User: The target is the ribonuclease VapC from Rhodospirillales: MSARIVDASVAVRWFFPEPGREEALGILRSASFLAAPDLIVPEVCNVAWKKVRLGQARPDQAMDISRRLRGFFADLAPSPTIAPRAVEIALEIGHPVYDCFYVALAEQRSLPLTTADRRLAARLAGTAYKGLVQPLGCQPLG

The starting design is this 71-residue minibinder: GLEEYEEIAKKLTPEELKKDIDKLIDEYLEKDKEGDPIALLAIGAVSVYKSAFFKKAAEEKAKKKKTGLNN

Predicted structure:
């Protein structure tokens, strides 16, 4: 039984035809327990809204996502409980704070963070946090 | 619709849910590659079944604590 943190880049791939979609859906397999900061919900909803405005998704698809996203997660952690550590990490590594909520939660829960965001993965590789991150589609590092 | 999946999920064991989630993901991948709009129903069903699975797993853990069974 595997447990992990996933970010919005992975969750978006569950619903939209982005590169790496099959790997992202593989994370949903039955034995996986998924967690995220609760801010993942507005992040994914905003992506869905943008897709609709660009003619790449229907309004009913965005509504379905808003209703169903939470069901994929065993744990949606309250972002206010994560925020102080997320800010510390963001200041330490010089990276936008939204991503650092995911890093902070992964640290707090001692769980790997899976991300499809190559810029985030590359940023973390040069820091003390490299052991927490598993880029989507890569073999996990022990 | 998804209401039907919600009712089915109540009747399934955690093991049955695990198998059906994996089958729904396979179906979703196939339908999505075909551009079939019914793919939305399949991924919605995955959400419903995963939520039920987490609930039933929590119930089994609570049952084990109540009877003195350990992890």
């Amino acid at each position: 039984m595997s447990a992990r943190i996933v970010d919005a880049s992975v969750a978006v791939r569950w619903f939209f035809p982005e590169p790496g979609r099959e790997e992202a859906l593989g994370i949903l397999r039955s034995a996986s327990f998924l967690a995220a900061p609760d801010l993942i919900v507005p992040e994914v909803c905003n992506v869905a809204w943008k897709k609709v405005r660009l003619g790449q998704a229907r309004p009913d698809q965005a509504m379905d996502i808003s209703r169903r996203l939470r069901g994929f997660f065993a744990d949606l952690a309250p972002s206010p409980t994560i925020a102080p550590r997320a800010v510390e990490i963001a200041l330490e590594i010089g990276h936008p704070v939204y991503d650092c909520f995911y890093v902070a939660l992964a640290e707090q829960r001692s769980l790997p963070l899976t991300t499809a965001d190559r810029r985030l993965a590359a940023r973390l590789a040069g820091t003390a946090y490299k052991g927490l991150v598993q880029p989507l589609g890569c073999q996990p590092l022990g | 619709g998804l209401e039907e999946y919600e009712e089915i999920a109540k009747k399934l064991t955690p093991e049955e849910l695990k198998k059906d989630i994996d089958k729904l993901i396979d179906e979703y991948l196939e339908k999505d590659k075909e551009g079939d709009p019914i793919a939305l129903l399949a991924i919605g069903a995955v959400s419903v079944y995963k939520s039920a699975f987490f609930k039933k797993a929590a119930e089994e853990k609570a049952k084990k604590k109540k009877t003195g069974l350990n992890n």

Where does it sit?

Expert: Mainly, its second and third helices cover a hydrophobic patch formed by target W14, F15, L25, L28 and F72, bordered by charged residues such as R21, R29, D60 and R68. All structures and outcomes here are computed predictions, with no binding measured. Each mutant changes one binder residue and is compared with the incumbent, the best design so far.

User: Binder K50, in helix 3, hydrogen-bonds to the backbone of target L28, R29 and S32. Does K50->T weaken binding?

Expert: No, it is predicted to strengthen it, and the mutant becomes the incumbent. T50 gives up those bonds and rests against target F72. A short, uncharged side chain probably suits the edge of the hydrophobic patch better.

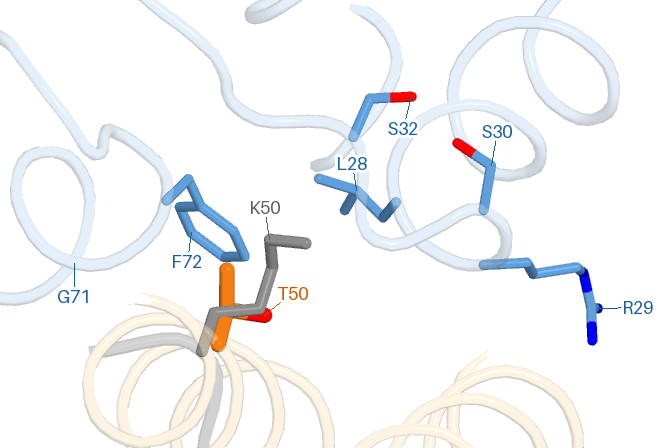
K50->T with target L28, R29, S32 and F72; the old side chain is gray, the new one orange and the target's residues blue. Dashes in these pictures mark polar contacts in a single prediction; only those that persist from model to model count as bonds in the text.

User: Binder F53, in helix 3, touches target M1 and A31. Say what F53->I does to the interaction.

Expert: Nothing notable; the modelled interaction holds, and the incumbent stays. I53 only grazes target A31, suggesting the ring contributes little.

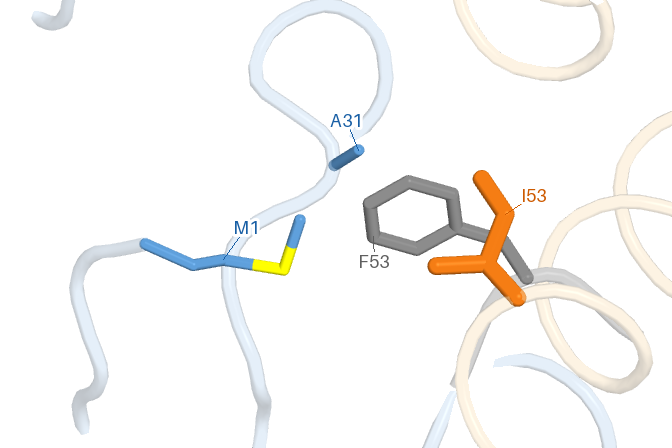
F53->I with target M1 and A31.

User: Binder L40, also in helix 3, lies against target D60 and Q61. Would you expect L40->Q to destabilise the complex?

Expert: No, the complex is likely stabilised, and Q40 joins T50 in the incumbent. It hydrogen-bonds to target R58, D60 and D64, and to the D60 backbone. An amide both donates and accepts hydrogen bonds, which plausibly fits this charged surface better than leucine does.

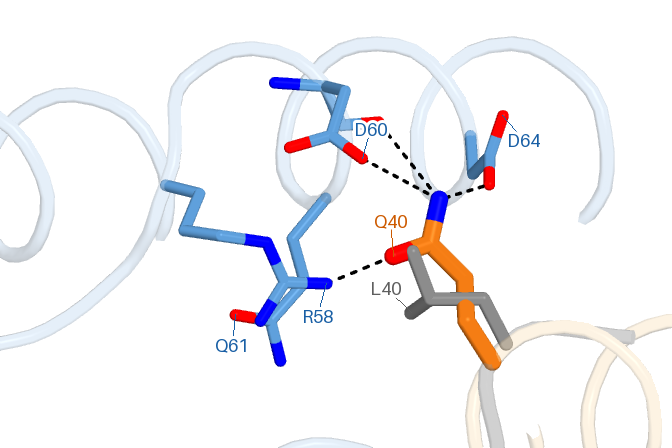
L40->Q with target R58, D60, Q61 and D64.

User: Binder K18, in helix 2, touches target M1 and hydrogen-bonds to the L28 and A31 backbone. Is it true that K18->E would leave binding unaffected?

Expert: No, predicted binding drops, so K18 stays. E18 merely touches target A31. Lysine can donate hydrogen bonds to backbone carbonyls and glutamate cannot, which may explain the loss.

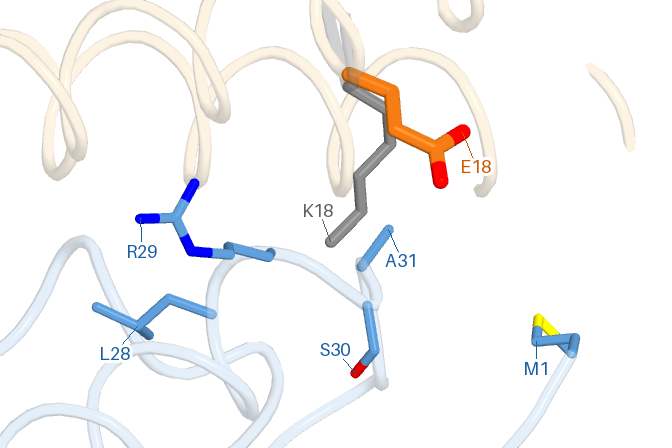
K18->E with target M1, L28 and A31.

User: Binder I43, in helix 3, sits against target F15 and F72. Does I43->W weaken binding?

Expert: Yes, the predicted loss is large. W43 additionally reaches target W14, L25 and L28, but binder Q40 loses its bonds to target R58 and the D60 backbone. The bulky ring probably crowds the interface, so more contact need not mean a better fit.

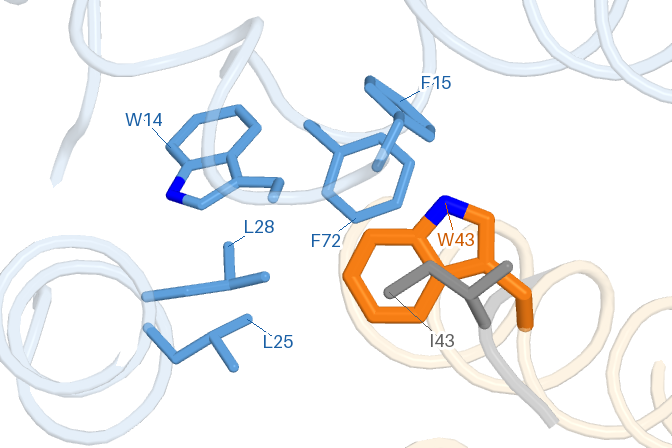
I43->W with target W14, F15, L25, L28 and F72.

User: Binder S51, in helix 3, meets target G71 through a backbone-to-backbone hydrogen bond. Say what S51->Q does to the interaction.

Expert: The predicted interaction is essentially unchanged, and S51 stays. Q51 keeps the same bond, presumably because it needs no particular side chain.

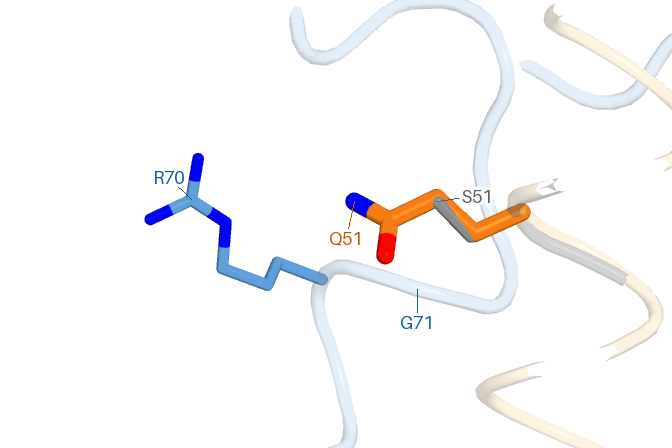
S51->Q with target R70 and G71.

User: Back to binder K18, which reaches target M1, L28 and A31. Would you expect K18->G to destabilise the complex?

Expert: Yes, it is likely destabilised, and severely. G18 makes no lasting contact with the target. Like glutamate, it lacks lysine's amino group, and it may also make helix 2 less stable.

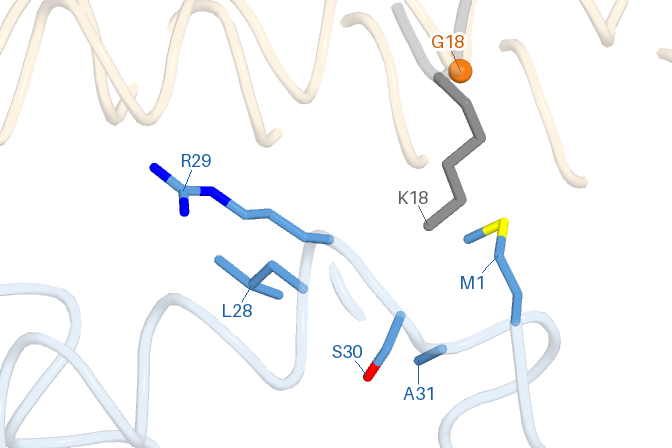
K18->G with target M1, L28 and A31.

User: Binder D22, in helix 2, forms a salt bridge and a backbone hydrogen bond with target R29. Is it true that D22->E would leave binding unaffected?

Expert: Yes, essentially unaffected in the prediction, so D22 stays. Binder E22 still touches target R29 but loses both polar links. Binder D26 also pairs with that arginine and may make them dispensable.

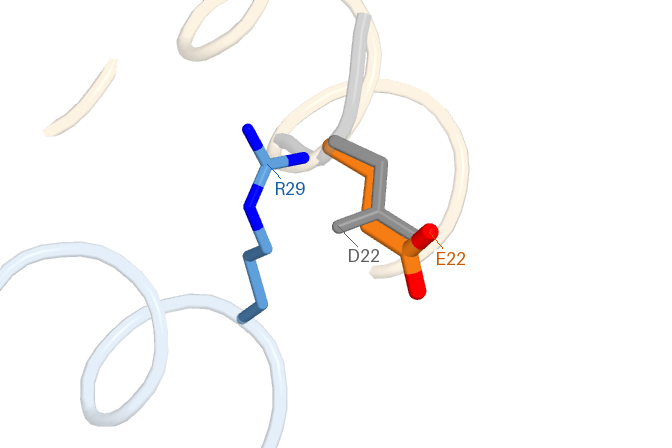
D22->E with target R29.

User: Binder S47, in helix 3, hydrogen-bonds to the backbone of target R68 and nestles against R68 and F72. Does S47->N weaken binding?

Expert: Yes, predicted binding falls sharply. N47 keeps the bond and adds contact with target G71, while binder K18 loses its bonds to the target backbone. The space may be too tight for a larger residue, forcing the binder to shift.

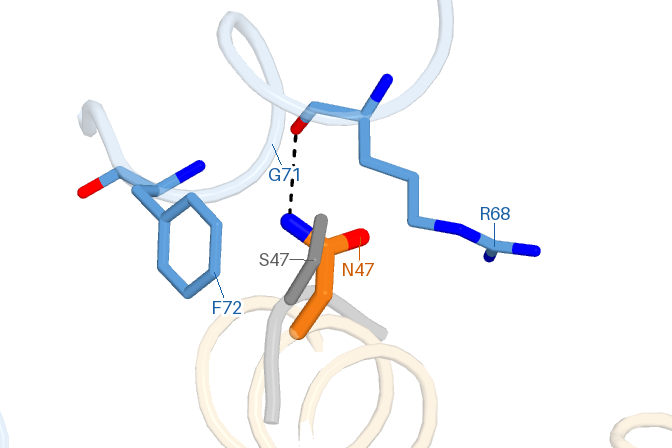
S47->N with target R68, G71 and F72.

User: Say what S47->P, at that same spot beside target R68 and F72, does to the interaction.

Expert: It loosens the modelled interaction. P47 touches target G71 and F72 but loses the R68 bond, and several hydrogen bonds from binder Q40 disappear. Proline may distort helix 3, though the contacts don't explain why it costs less than asparagine.

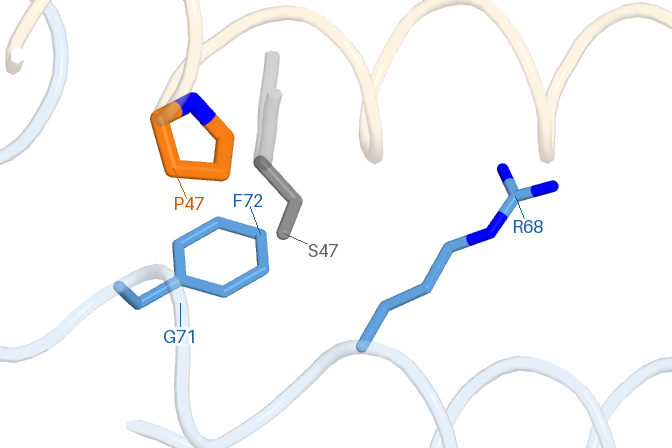
S47->P with target R68, G71 and F72.

User: Would you expect S47->V, again replacing the serine bonded to target R68, to destabilise the complex?

Expert: Yes, a large destabilisation is predicted, and S47 stays. V47 touches target R68, G71 and F72 without the hydrogen bond. Since asparagine keeps that bond and does badly too, serine's small size seems to matter.

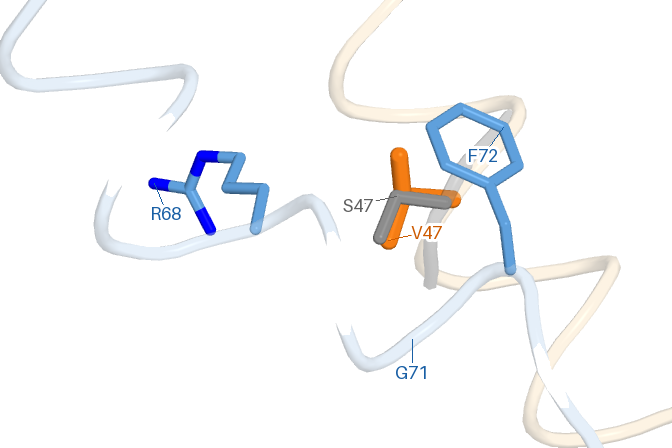
S47->V with target R68, G71 and F72.

User: Binder F54, in helix 3, lies across target S32, F33, L34, F72, F73 and A74. Is it true that F54->V would leave binding unaffected?

Expert: No, binding is expected to drop. V54 reaches only target F33 and A74, and is probably too small to cover this broad, largely hydrophobic surface.

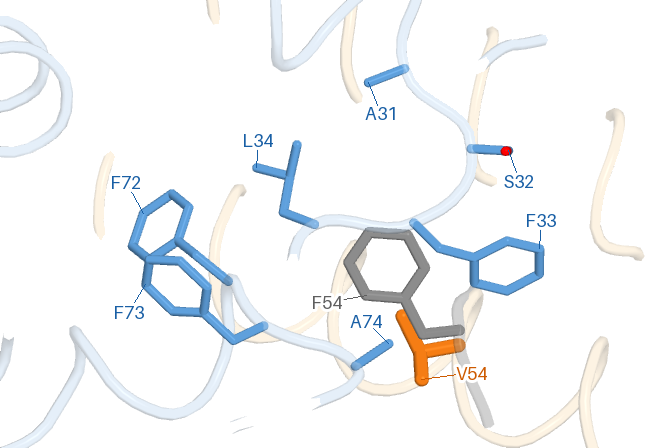
F54->V with target F33, L34, F72, F73 and A74.

User: Binder I25, in helix 2, contacts target L25, L28 and R29. Does I25->V weaken binding?

Expert: Yes, the prediction is weaker, so I25 stays. V25 no longer reaches target L28, and binder K18 loses its bonds to the target backbone. Even one missing carbon appears to spoil a snug fit.

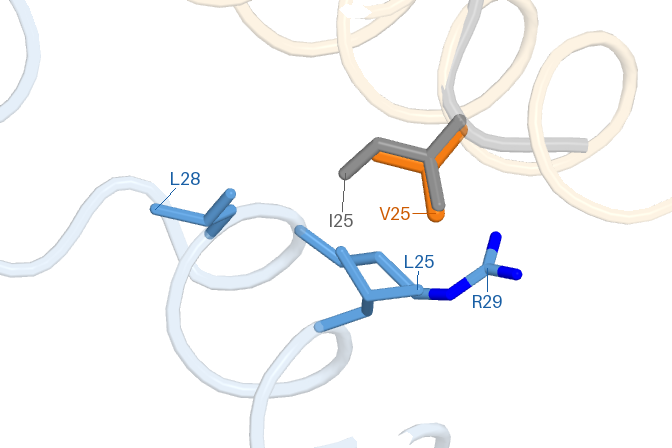
I25->V with target L25, L28 and R29.

User: Returning to binder F54, on the surface around target F33 and F73, say what F54->R does to the interaction.

Expert: It loosens the computed interaction, and F54 stays. R54 hydrogen-bonds to the backbone of target G71 and F73 but loses contact with S32, L34 and F72. The new bonds apparently cannot make up for the ring's coverage.

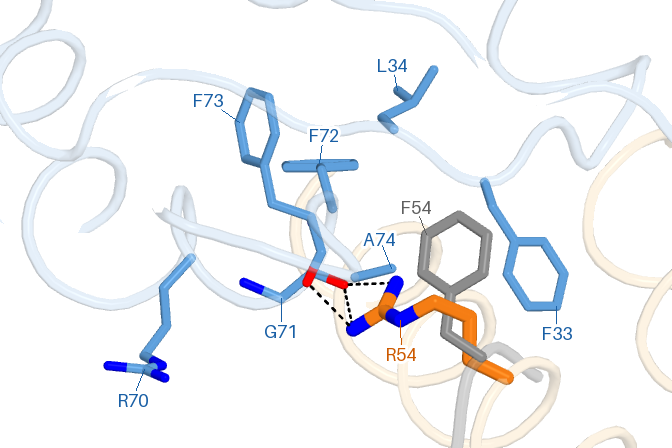
F54->R with target F33, L34, G71, F72 and F73.

User: In the incumbent, binder F53 touches target M1 and S32. Would you expect F53->W to destabilise the complex?

Expert: No, stability likely stays the same, and F53 is kept. W53 touches only target S32. With smaller and larger replacements both tolerated, this position seems peripheral.

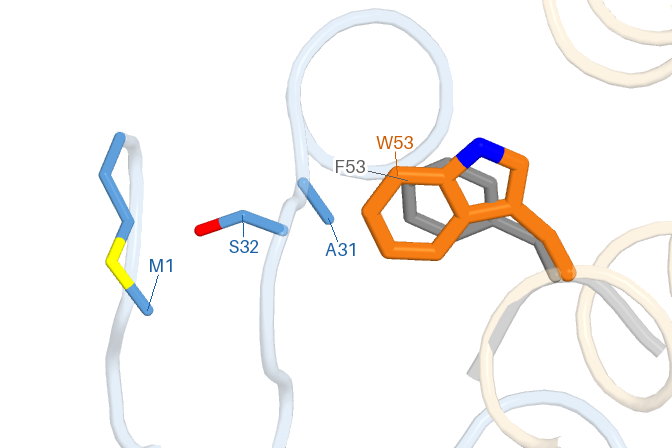
F53->W with target M1, A31 and S32.

User: Binder Y28, in helix 2, hydrogen-bonds to target R21 and the W14 and F15 backbone, and leans on R21 and L25. Is it true that Y28->F would leave binding unaffected?

Expert: No, predicted binding drops. F28 still meets target R21 and L25, but the hydrogen bonds vanish. Only the hydroxyl is removed, so it probably anchors the ring.

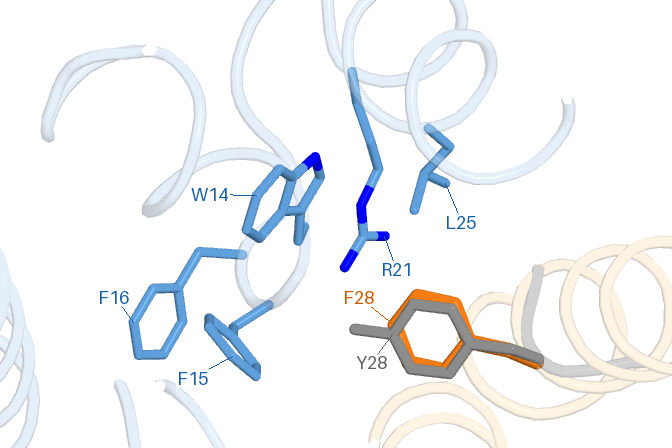
Y28->F with target W14, F15, R21 and L25.

User: Does Y28->W, replacing that same link to target W14, F15 and R21, weaken binding?

Expert: Yes, it is predicted to, and Y28 stays. W28 touches target W14, F15 and L25 without hydrogen-bonding to them. A larger ring seems no substitute for the hydroxyl.

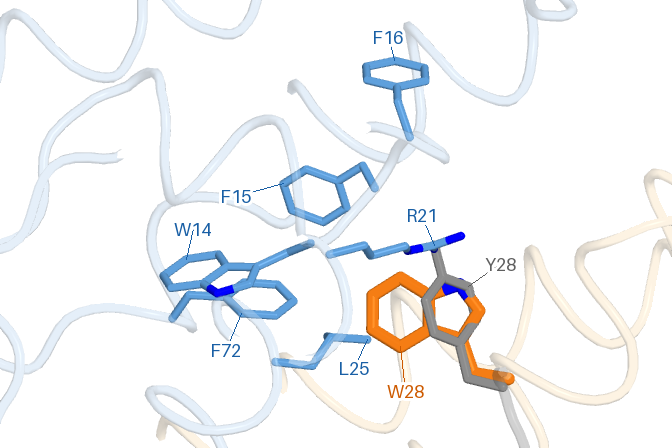
Y28->W with target W14, F15, R21 and L25.

User: Consider binder I43 again, against target F15 and F72. Say what I43->D does to the interaction.

Expert: It greatly loosens the modelled interaction, so I43 stays. D43 has no stable target contact, and binder Y28 loses its bonds to the target backbone. Burying a charge against phenylalanines is costly, which probably pushes the binder into a different position.

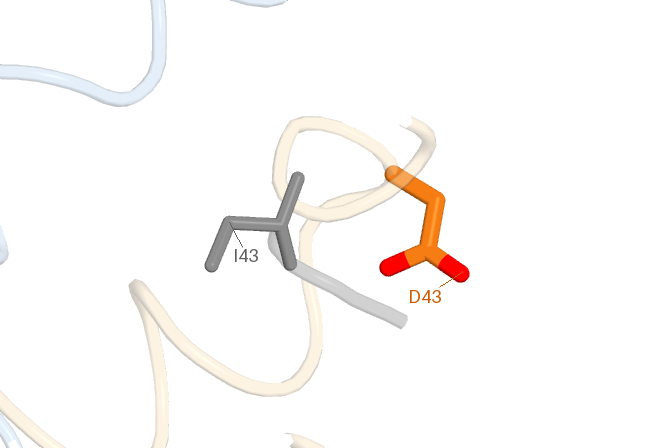
I43->D, with the old binder overlaid on the new pose and no target residue near enough to draw.

User: Which design is best overall?

Expert: The one carrying K50->T and L40->Q, which is predicted to bind far better than the start, with a confidently modelled interface: GLEEYEEIAKKLTPEELKKDIDKLIDEYLEKDKEGDPIAQLAIGAVSVYTSAFFKKAAEEKAKKKKTGLNN

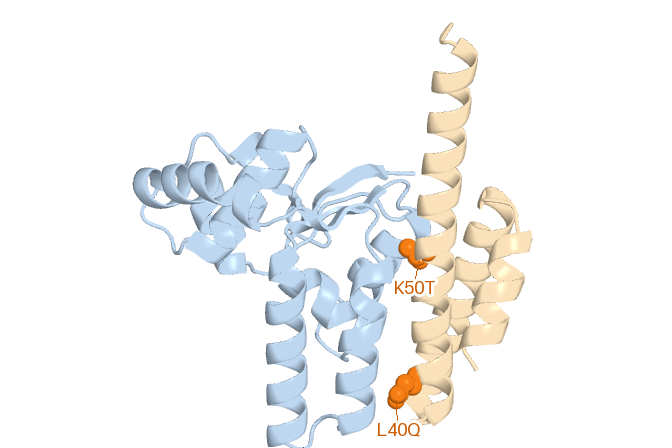
The final complex, with the target pale blue, the binder pale orange and the side chains that differ from the start as orange spheres.

User: What does this target want from a binder?

Expert: The predictions favor a closely fitted hydrophobic centre: binder I25 against target L25 and L28, I43 against F15 and F72, and the F54 ring over the surface around F33. Near target F72, they favor a small serine at binder position 47 and threonine over lysine at 50.

Around that centre, they favor well-placed hydrogen bonds: binder K18 to the target backbone at L28 and A31, the Y28 hydroxyl to target W14, F15 and R21, and Q40 to target R58, D60 and D64. Binder positions 22, 51 and 53 tolerate the replacements tried.

On these predictions, avoid extra bulk or negative charge at binder position 43, larger residues or proline at 47, shrinking 25, and giving up the ring at 54, the lysine at 18 or the hydroxyl at 28.